Shaping a nanobody against a DUF218 domain-containing protein

An isoleucine on a strand of the target, a DUF218 domain-containing protein from Bacteroidota, offers a binder both a greasy side chain and a backbone to hydrogen-bond with. The site also takes in a helix that mixes charged and nonpolar residues.

Target sequence: MKTIKFLIYIGISWFSIHELYTIFDGIFSQPQKSEFAIIFGNTVNEDGTLSRRLEERVKKGLELYKSNTVEKLFVSGGLGKEGHYEGQKMAEYLIHKGVPANAIFIDDEGNTSWLTALNFKKQFPNCKSVVVVSQFYHITRSKLAFRKIDIDQVSGASPNYFEWRDLYGLFREFFGFYKYYFILSFDH

Starting nanobody: QVQLVESGGGLVQAGGSLRLSCAASGFTFSIFMEAWYRQAPGKEREWVAAIDPTDDITRYADSVKGRFTISRDNAKNTVYLQMNSLKPEDTAVYYCNVITRRGRYLLDSYWGQGTQVTVSA

Structure prediction before any mutation:
């Protein structure tokens, strides 16, 4: 009985420490000068406009480009429920904001963070530096994915934007992180 | 080789209308986006309107919304800009821009040489 209670306390403590690390890592991430920003997809509305969550994510990537923190943008996201390719709609937004087409690269098949990393590595096998751009709770796992494909310098950036459903995303990221940590290591 | 030929520019009085055309030829890649830009003397080139040929969704700059309409004739591979209720501040060189998607990841951008639109008071 005491041994089971002790193991439960260790588990809760580890979960809490990990979640706090994930929050800190995402909110206080400091993007480093890099070749690419990697922008992960999210909902595109039925009318083809970016959802607020996705728009804030793309604005962060645009900020990195305009400040010369990154040279190029890799936008990754597949077909959403609303009938729009998320990568395509992100690219249209960036072009409208003045980013040259030759600085933007689209991945319409990046349905998971790991697929995005694999597709990026196939296209840019010699790239050594990236900034992953996503909501704060996703930064830690996204950085792990890009380190697993042997990118030397991986930093993160998140928009200053919060929704209450982000707490559910944060909860799920604990399990997503250890899935990536163990399964990707084993498979490779 | 991709060629873009704009036409339909000219001199018009304020309140009038013009229709610009951009005939595209020489490409076999899928079209990602088609757009019109304009550049007034002494100013930076600005985006005016765009169309995504996959879902026909159009976008407009606030300064032209409600007055300009972008459209596409797939059979002729031609993009149009219908400009109504023209104002002197619409005076500019109008450029056609076509962005193609090459393979899975790459975008290529092509520009026309421009057509002059002059709107007199």
């Amino acid at each position: 009985m005491k041994t089971i209670k002790f193991l439960i306390y260790i588990g809760i403590s580890w979960f809490s420490i990990h979640e706090l690390y994930t929050i800190f890592d995402g909110i206080f991430s400091q993007p480093q000068k890099s070749e690419f920003a990697i922008i992960f997809g999210n909902t595109v509305n039925e009318d083809g406009t970016l959802s607020r969550r996705l728009e804030e994510r793309v604005k962060k990537g645009l900020e990195l480009y305009k400040s010369n923190t990154v040279e190029k943008l890799f936008v990754s996201g597949g077909l959403g429920k609303e009938g729009h390719y998320e990568g395509q709609k992100m690219a249209e937004y960036l072009i409208h904001k003045g980013v040259p087409a030759n600085a933007i690269f689209i991945d319409d098949e990046g349905n998971t963070s790991w697929l995005t990393a694999l597709n990026f590595k196939k296209q840019f096998p010699n790239c050594k530096s990236v900034v992953v751009v996503s909501q704060f709770y996703h930064i830690t796992r996204s950085k792990l994915a890009f380190r697993k494909i042997d990118i030397d310098q991986v930093s993160g950036a998140s928009p200053n934007y919060f929704e209450w459903r982000d707490l559910y995303g944060l909860f799920r990221e604990f399990f997503g992180f250890y899935k990536y940590y163990f399964i990707l290591s084993f498979d490779h | 080789q991709v060629q873009l030929v704009e036409s339909g520019g000219g001199l018009v009085q304020a309140g009038g209308s013009l229709r610009l055309s951009c005939a595209a030829s020489g490409f076999t890649f899928s079209i990602f986006m088609e757009a019109w830009y304009r550049q007034a003397p002494g100013k930076e080139r600005e985006w005016v309107a765009a169309i995504d040929p996959t879902d026909d969704i159009t976008r407009y700059a606030d300064s032209v919304k409600g007055r300009f309409t972008i459209s596409r004739d797939n059979a002729k591979n031609t993009v149009y800009l219908q400009m109504n209720s023209l104002k002197p501040e619409d005076t500019a060189v109008y450029y056609c821009n076509v962005i193609t998607r090459r393979g899975r990841y790459l975008l290529d951008s092509y520009w026309g040489q421009g057509t002059q639109v002059t709107v007199s008071a």

Every structure and outcome here is computed, with no affinity experiment behind it. Numbering is sequential along each chain and follows no antibody scheme. Each mutant is made from the reference, the best binder so far, and compared with it.

The binder's F32 (CDR1) rests against target Q88, A91, E92 and I106, and its I99 (CDR3) against target I95 and A101. Does swapping F to Y at position 32 and I to W at position 99 weaken or strengthen the grip?

Prediction: Weakens it. Y32 hydrogen-bonds to the target backbone but leaves A91, W99 adds target P100, and binder D52 loses its hydrogen bond to target Q88. Extra bulk may disturb the fit, though neither swap can be blamed alone.

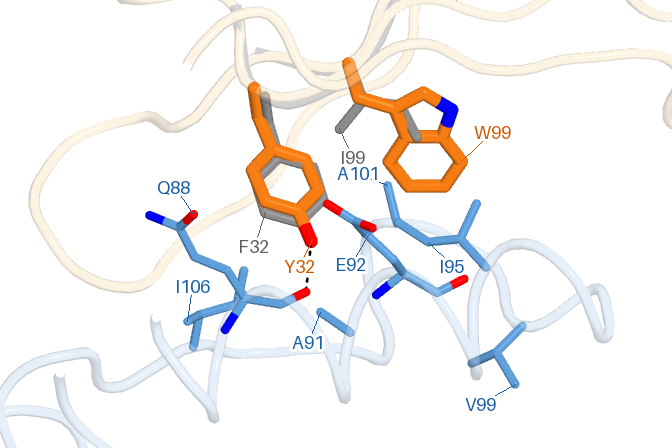
F to Y at position 32 and I to W at position 99, old side chains gray and new orange, with target residues including Q88, E92 and I95 in blue. The close-ups each come from a single predicted structure, whose polar contacts are dashed; the discussion ignores those that don't recur across predictions.

Binder Y105 (CDR3) lies against target F74, D107, N119 and Q123, and pairs backbones with I106. How is binding affected by Y to F at position 105?

Prediction: It isn't, really, and the reference keeps tyrosine. The same contacts persist, suggesting that the hydroxyl adds little.

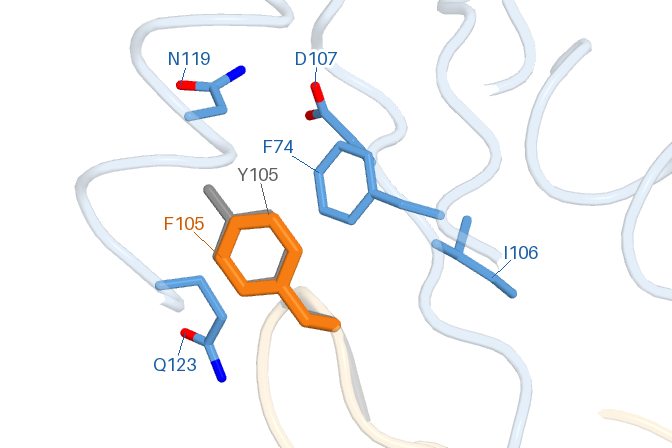
Y to F at position 105, with target F74, I106 and Q123.

Binder I57 (CDR2) only grazes target D47, G48, H84 and K89. Is the mutant with I to Q at position 57 a stronger or weaker binder than the reference?

Prediction: Weaker. Glutamine settles against target H84, while binder D52 loses its packing with target E92. The loop may shift, but the contacts give no clear cause.

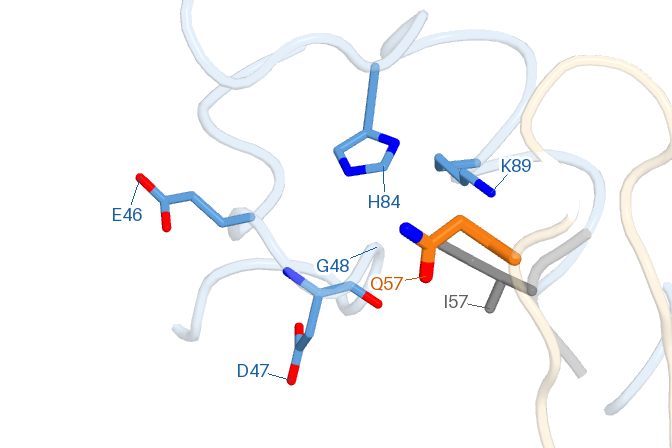
I to Q at position 57, with target D47, H84 and K89.

Binder L106 (CDR3) leans on target F105. Does L to S at position 106 loosen or tighten the grip?

Prediction: Tightens it, and this mutant becomes the reference. Serine still meets target F105. Contacts alone do not explain the gain; perhaps a smaller side chain sits more easily beside the target strand.

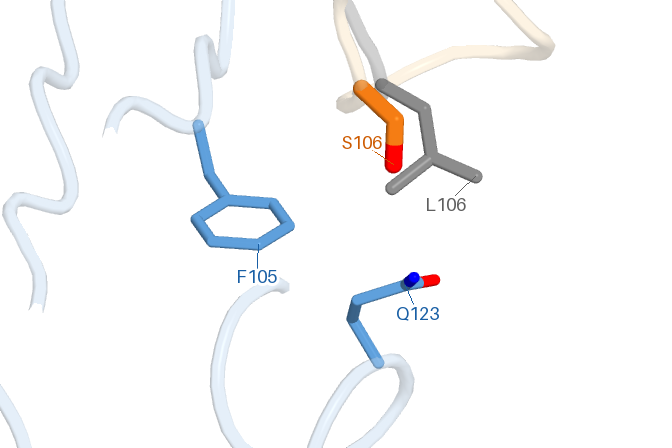
L to S at position 106, with target F105 and Q123.

Binder M33 (CDR1) touches E92, I95 and H96 on the target helix. How does binding respond to M to L at position 33?

Prediction: Positively, so the swap is carried forward. In this model leucine retains only target E92. Being less flexible than methionine, it may cost less to hold in place.

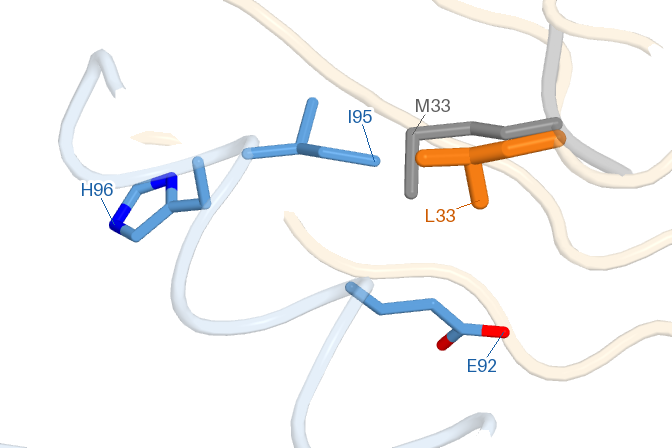
M to L at position 33, with target E92, I95 and H96.

Binder S106 now just brushes target F105. Does S to D at position 106 make a stronger or weaker binder?

Prediction: Weaker. Aspartate makes fuller contact with target F105, but a negative charge is probably a poor partner for that nonpolar ring.

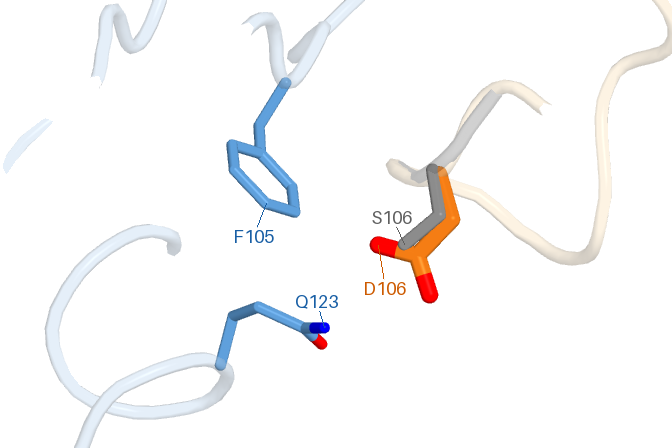
S to D at position 106, with target F105 and Q123.

Binder I99 sits against target I95 and A101. Does I to V at position 99 weaken or strengthen the hold?

Prediction: Neither, it is essentially unchanged, and isoleucine stays. Valine keeps target A101 and gives up I95, a contact that seems dispensable here.

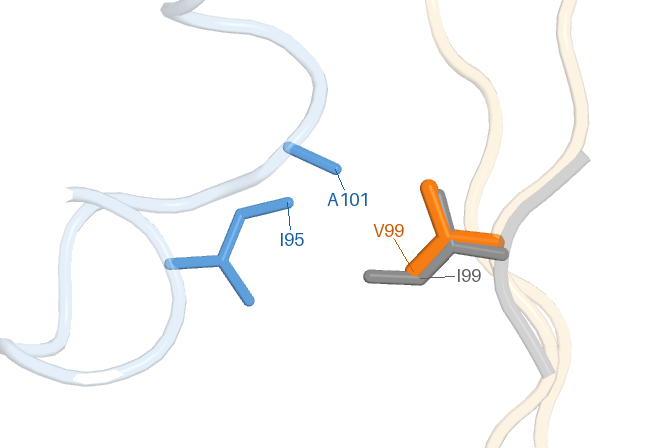
I to V at position 99, with target I95 and A101.

Binder L107 (CDR3) nestles against target A101 and I106. How is binding affected by L to R at position 107?

Prediction: Negatively, by a wide margin. The binder can no longer be placed reliably, so its new contacts are unknown. A long, charged side chain probably cannot be accommodated on this hydrophobic patch.

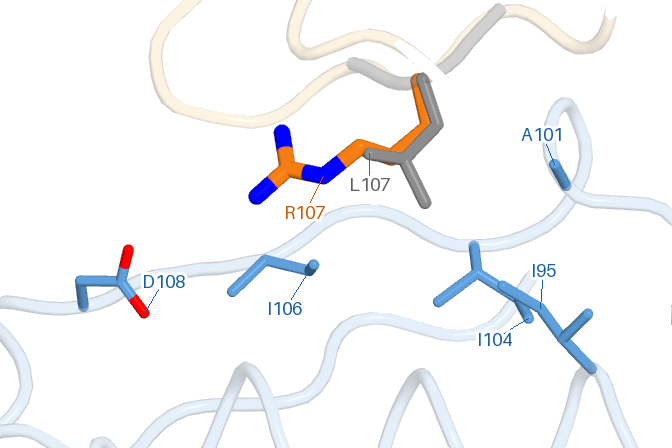
L to R at position 107, with target A101, I104 and I106.

Binder D55 (CDR2) hydrogen-bonds to target H84 and forms a salt bridge with K89, while binder I99 touches target I95 and A101. Is a mutant with D to Y at position 55 and I to V at position 99 stronger or weaker than the reference?

Prediction: Weaker. Y55 finds no lasting partner, V99 keeps only target A101, and binder D52 loses its bond to target Q88. Since the valine swap alone was neutral, losing the aspartate is the likely cause.

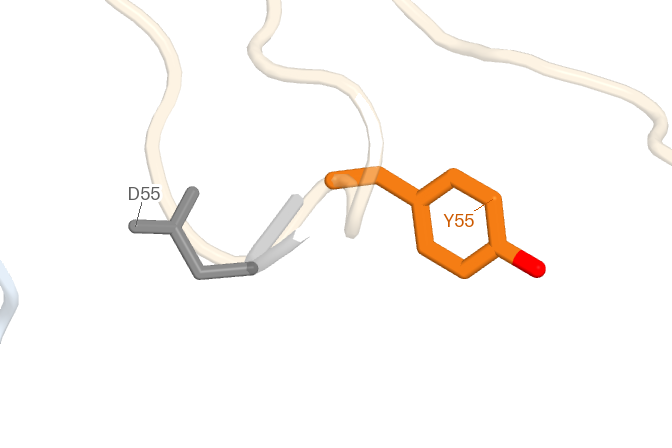
D to Y at position 55, with the old binder laid onto the new pose.

Binder S106 lightly touches target F105. Does S to T at position 106 weaken or strengthen the grip?

Prediction: Weakens it. Threonine merely skims target F105 and Q123. Leucine, aspartate and threonine all trail serine, which suggests that small size matters here.

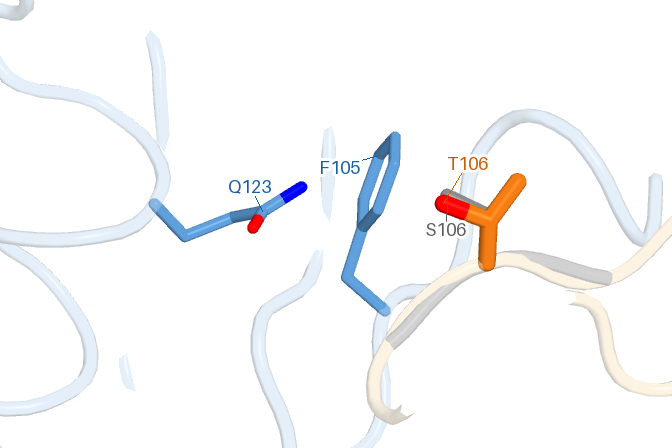
S to T at position 106, with target F105 and Q123.

Binder D52 (CDR2) hydrogen-bonds to target Q88 and pairs with K89, but presses against the likewise negative E92. Binder R104 (CDR3) forms a salt bridge with target E109, near the target's positive K122. How is binding affected by D to S at position 52 with R to K at position 104?

Prediction: Positively, and both swaps enter the reference. S52 trades the old contacts for a hydrogen bond to target E92, and binder T54 gains one to target Q88. K104 keeps the salt bridge without approaching target K122. Relief of charge repulsion is plausible at both positions, but their shares cannot be separated.

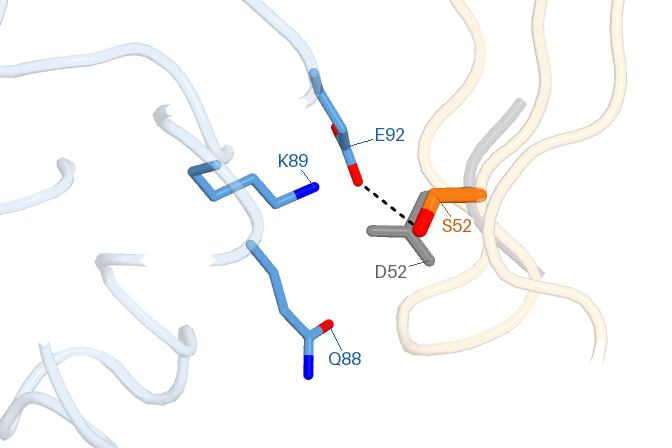
D to S at position 52, with target Q88, K89 and E92.

Binder D55 still engages target H84 and K89. Does D to K at position 55 give a stronger or weaker binder?

Prediction: Weaker. Lysine makes no stable contact, and binder T54 loses its bond to target Q88. As with tyrosine, the salt bridge is gone, and target K89 may also repel the new charge.

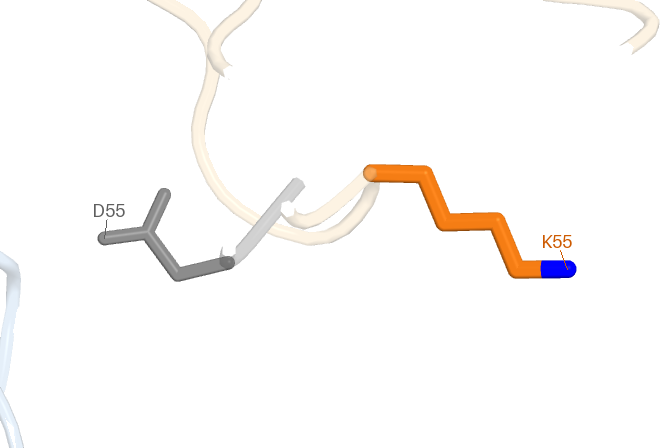
D to K at position 55, with the old binder overlaid on the new pose.

Binder E34 (CDR1) has no consistent contact with the target. Does E to M at position 34 loosen or tighten the grip?

Prediction: Loosens it greatly. Methionine has no regular target partner either, yet binder F32 loses contact with target Q88, A91 and E92. The glutamate may help to position CDR1.

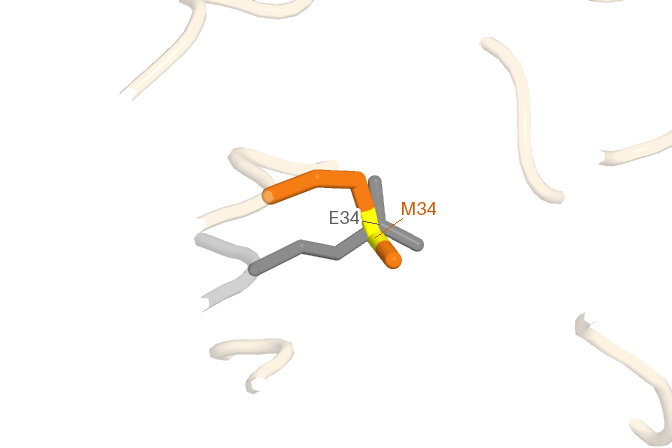
E to M at binder position 34.

Binder D56 (CDR2) also lacks a lasting target contact. What does D to G at position 56 do to binding?

Prediction: Very little, and aspartate stays. Glycine gains no partner. The bond from binder T54 to target Q88 disappears, so it seems not to be essential.

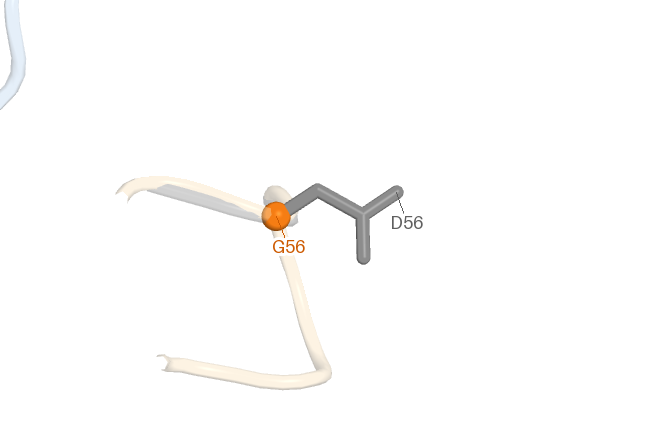
D to G at binder position 56.

Binder Y105 touches target F74, F105, D107, N119 and Q123 and pairs backbones with I106, while binder S109 (CDR3) grazes target A101. Is the mutant with Y to N at position 105 and S to R at position 109 stronger or weaker?

Prediction: Weaker. N105 keeps the backbone pairing and adds a hydrogen bond to target I106, but retains only Q123 of the ring's partners. R109 skims target I95, V99 and A101, while binder L33 and S106 slip off target I95 and F105 respectively. Losing the ring may be responsible, though neither swap is tested alone.

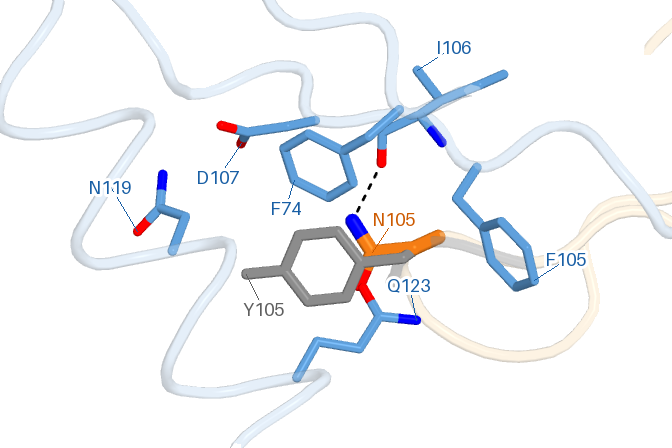
Y to N at position 105, with target F74, I106 and Q123.

Binder F32 spans target Q88, A91, E92, I95 and I106. Does F to N at position 32 weaken or strengthen the hold?

Prediction: Weakens it. Asparagine hydrogen-bonds to target Q88, which loses its bond to binder T54, and reaches none of the other partners. The new polar bonds apparently cannot replace the ring's broad contact.

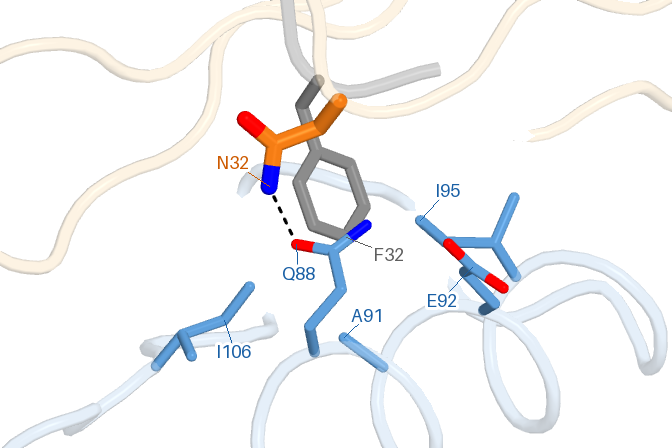
F to N at position 32, with target Q88, A91, E92, I95 and I106.

The best design overall, predicted to bind far better than the start, carries M to L at position 33, D to S at position 52, R to K at position 104 and L to S at position 106.

Final sequence: QVQLVESGGGLVQAGGSLRLSCAASGFTFSIFLEAWYRQAPGKEREWVAAISPTDDITRYADSVKGRFTISRDNAKNTVYLQMNSLKPEDTAVYYCNVITRRGKYSLDSYWGQGTQVTVSA

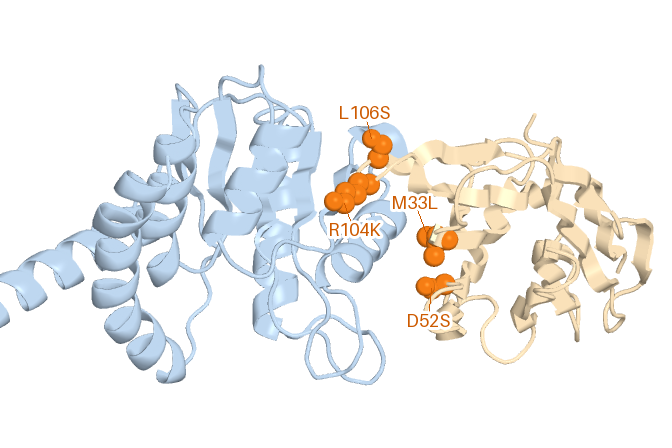
The final complex, target pale blue and binder pale orange, with side chains that differ from the start as orange spheres.

The predictions favor a nonpolar center, with binder F32, L33 and L107 covering the patch around target I95, A101 and I106, helped by isoleucine or valine at position 99. Position 105 does well with tyrosine or phenylalanine, its backbone paired with target I106, and binder position 106 with a small serine. Around this center they favor aspartate at 55 for target H84 and K89, and serine at 52 together with lysine at 104, facing target E92 and E109. Binder E34 is worth keeping despite its lack of contacts. The changes they disfavor are arginine at 107, larger side chains at 106, glutamine at 57, added bulk at 32 and 99 together, and loss of the ring at 32 or the acid at 55.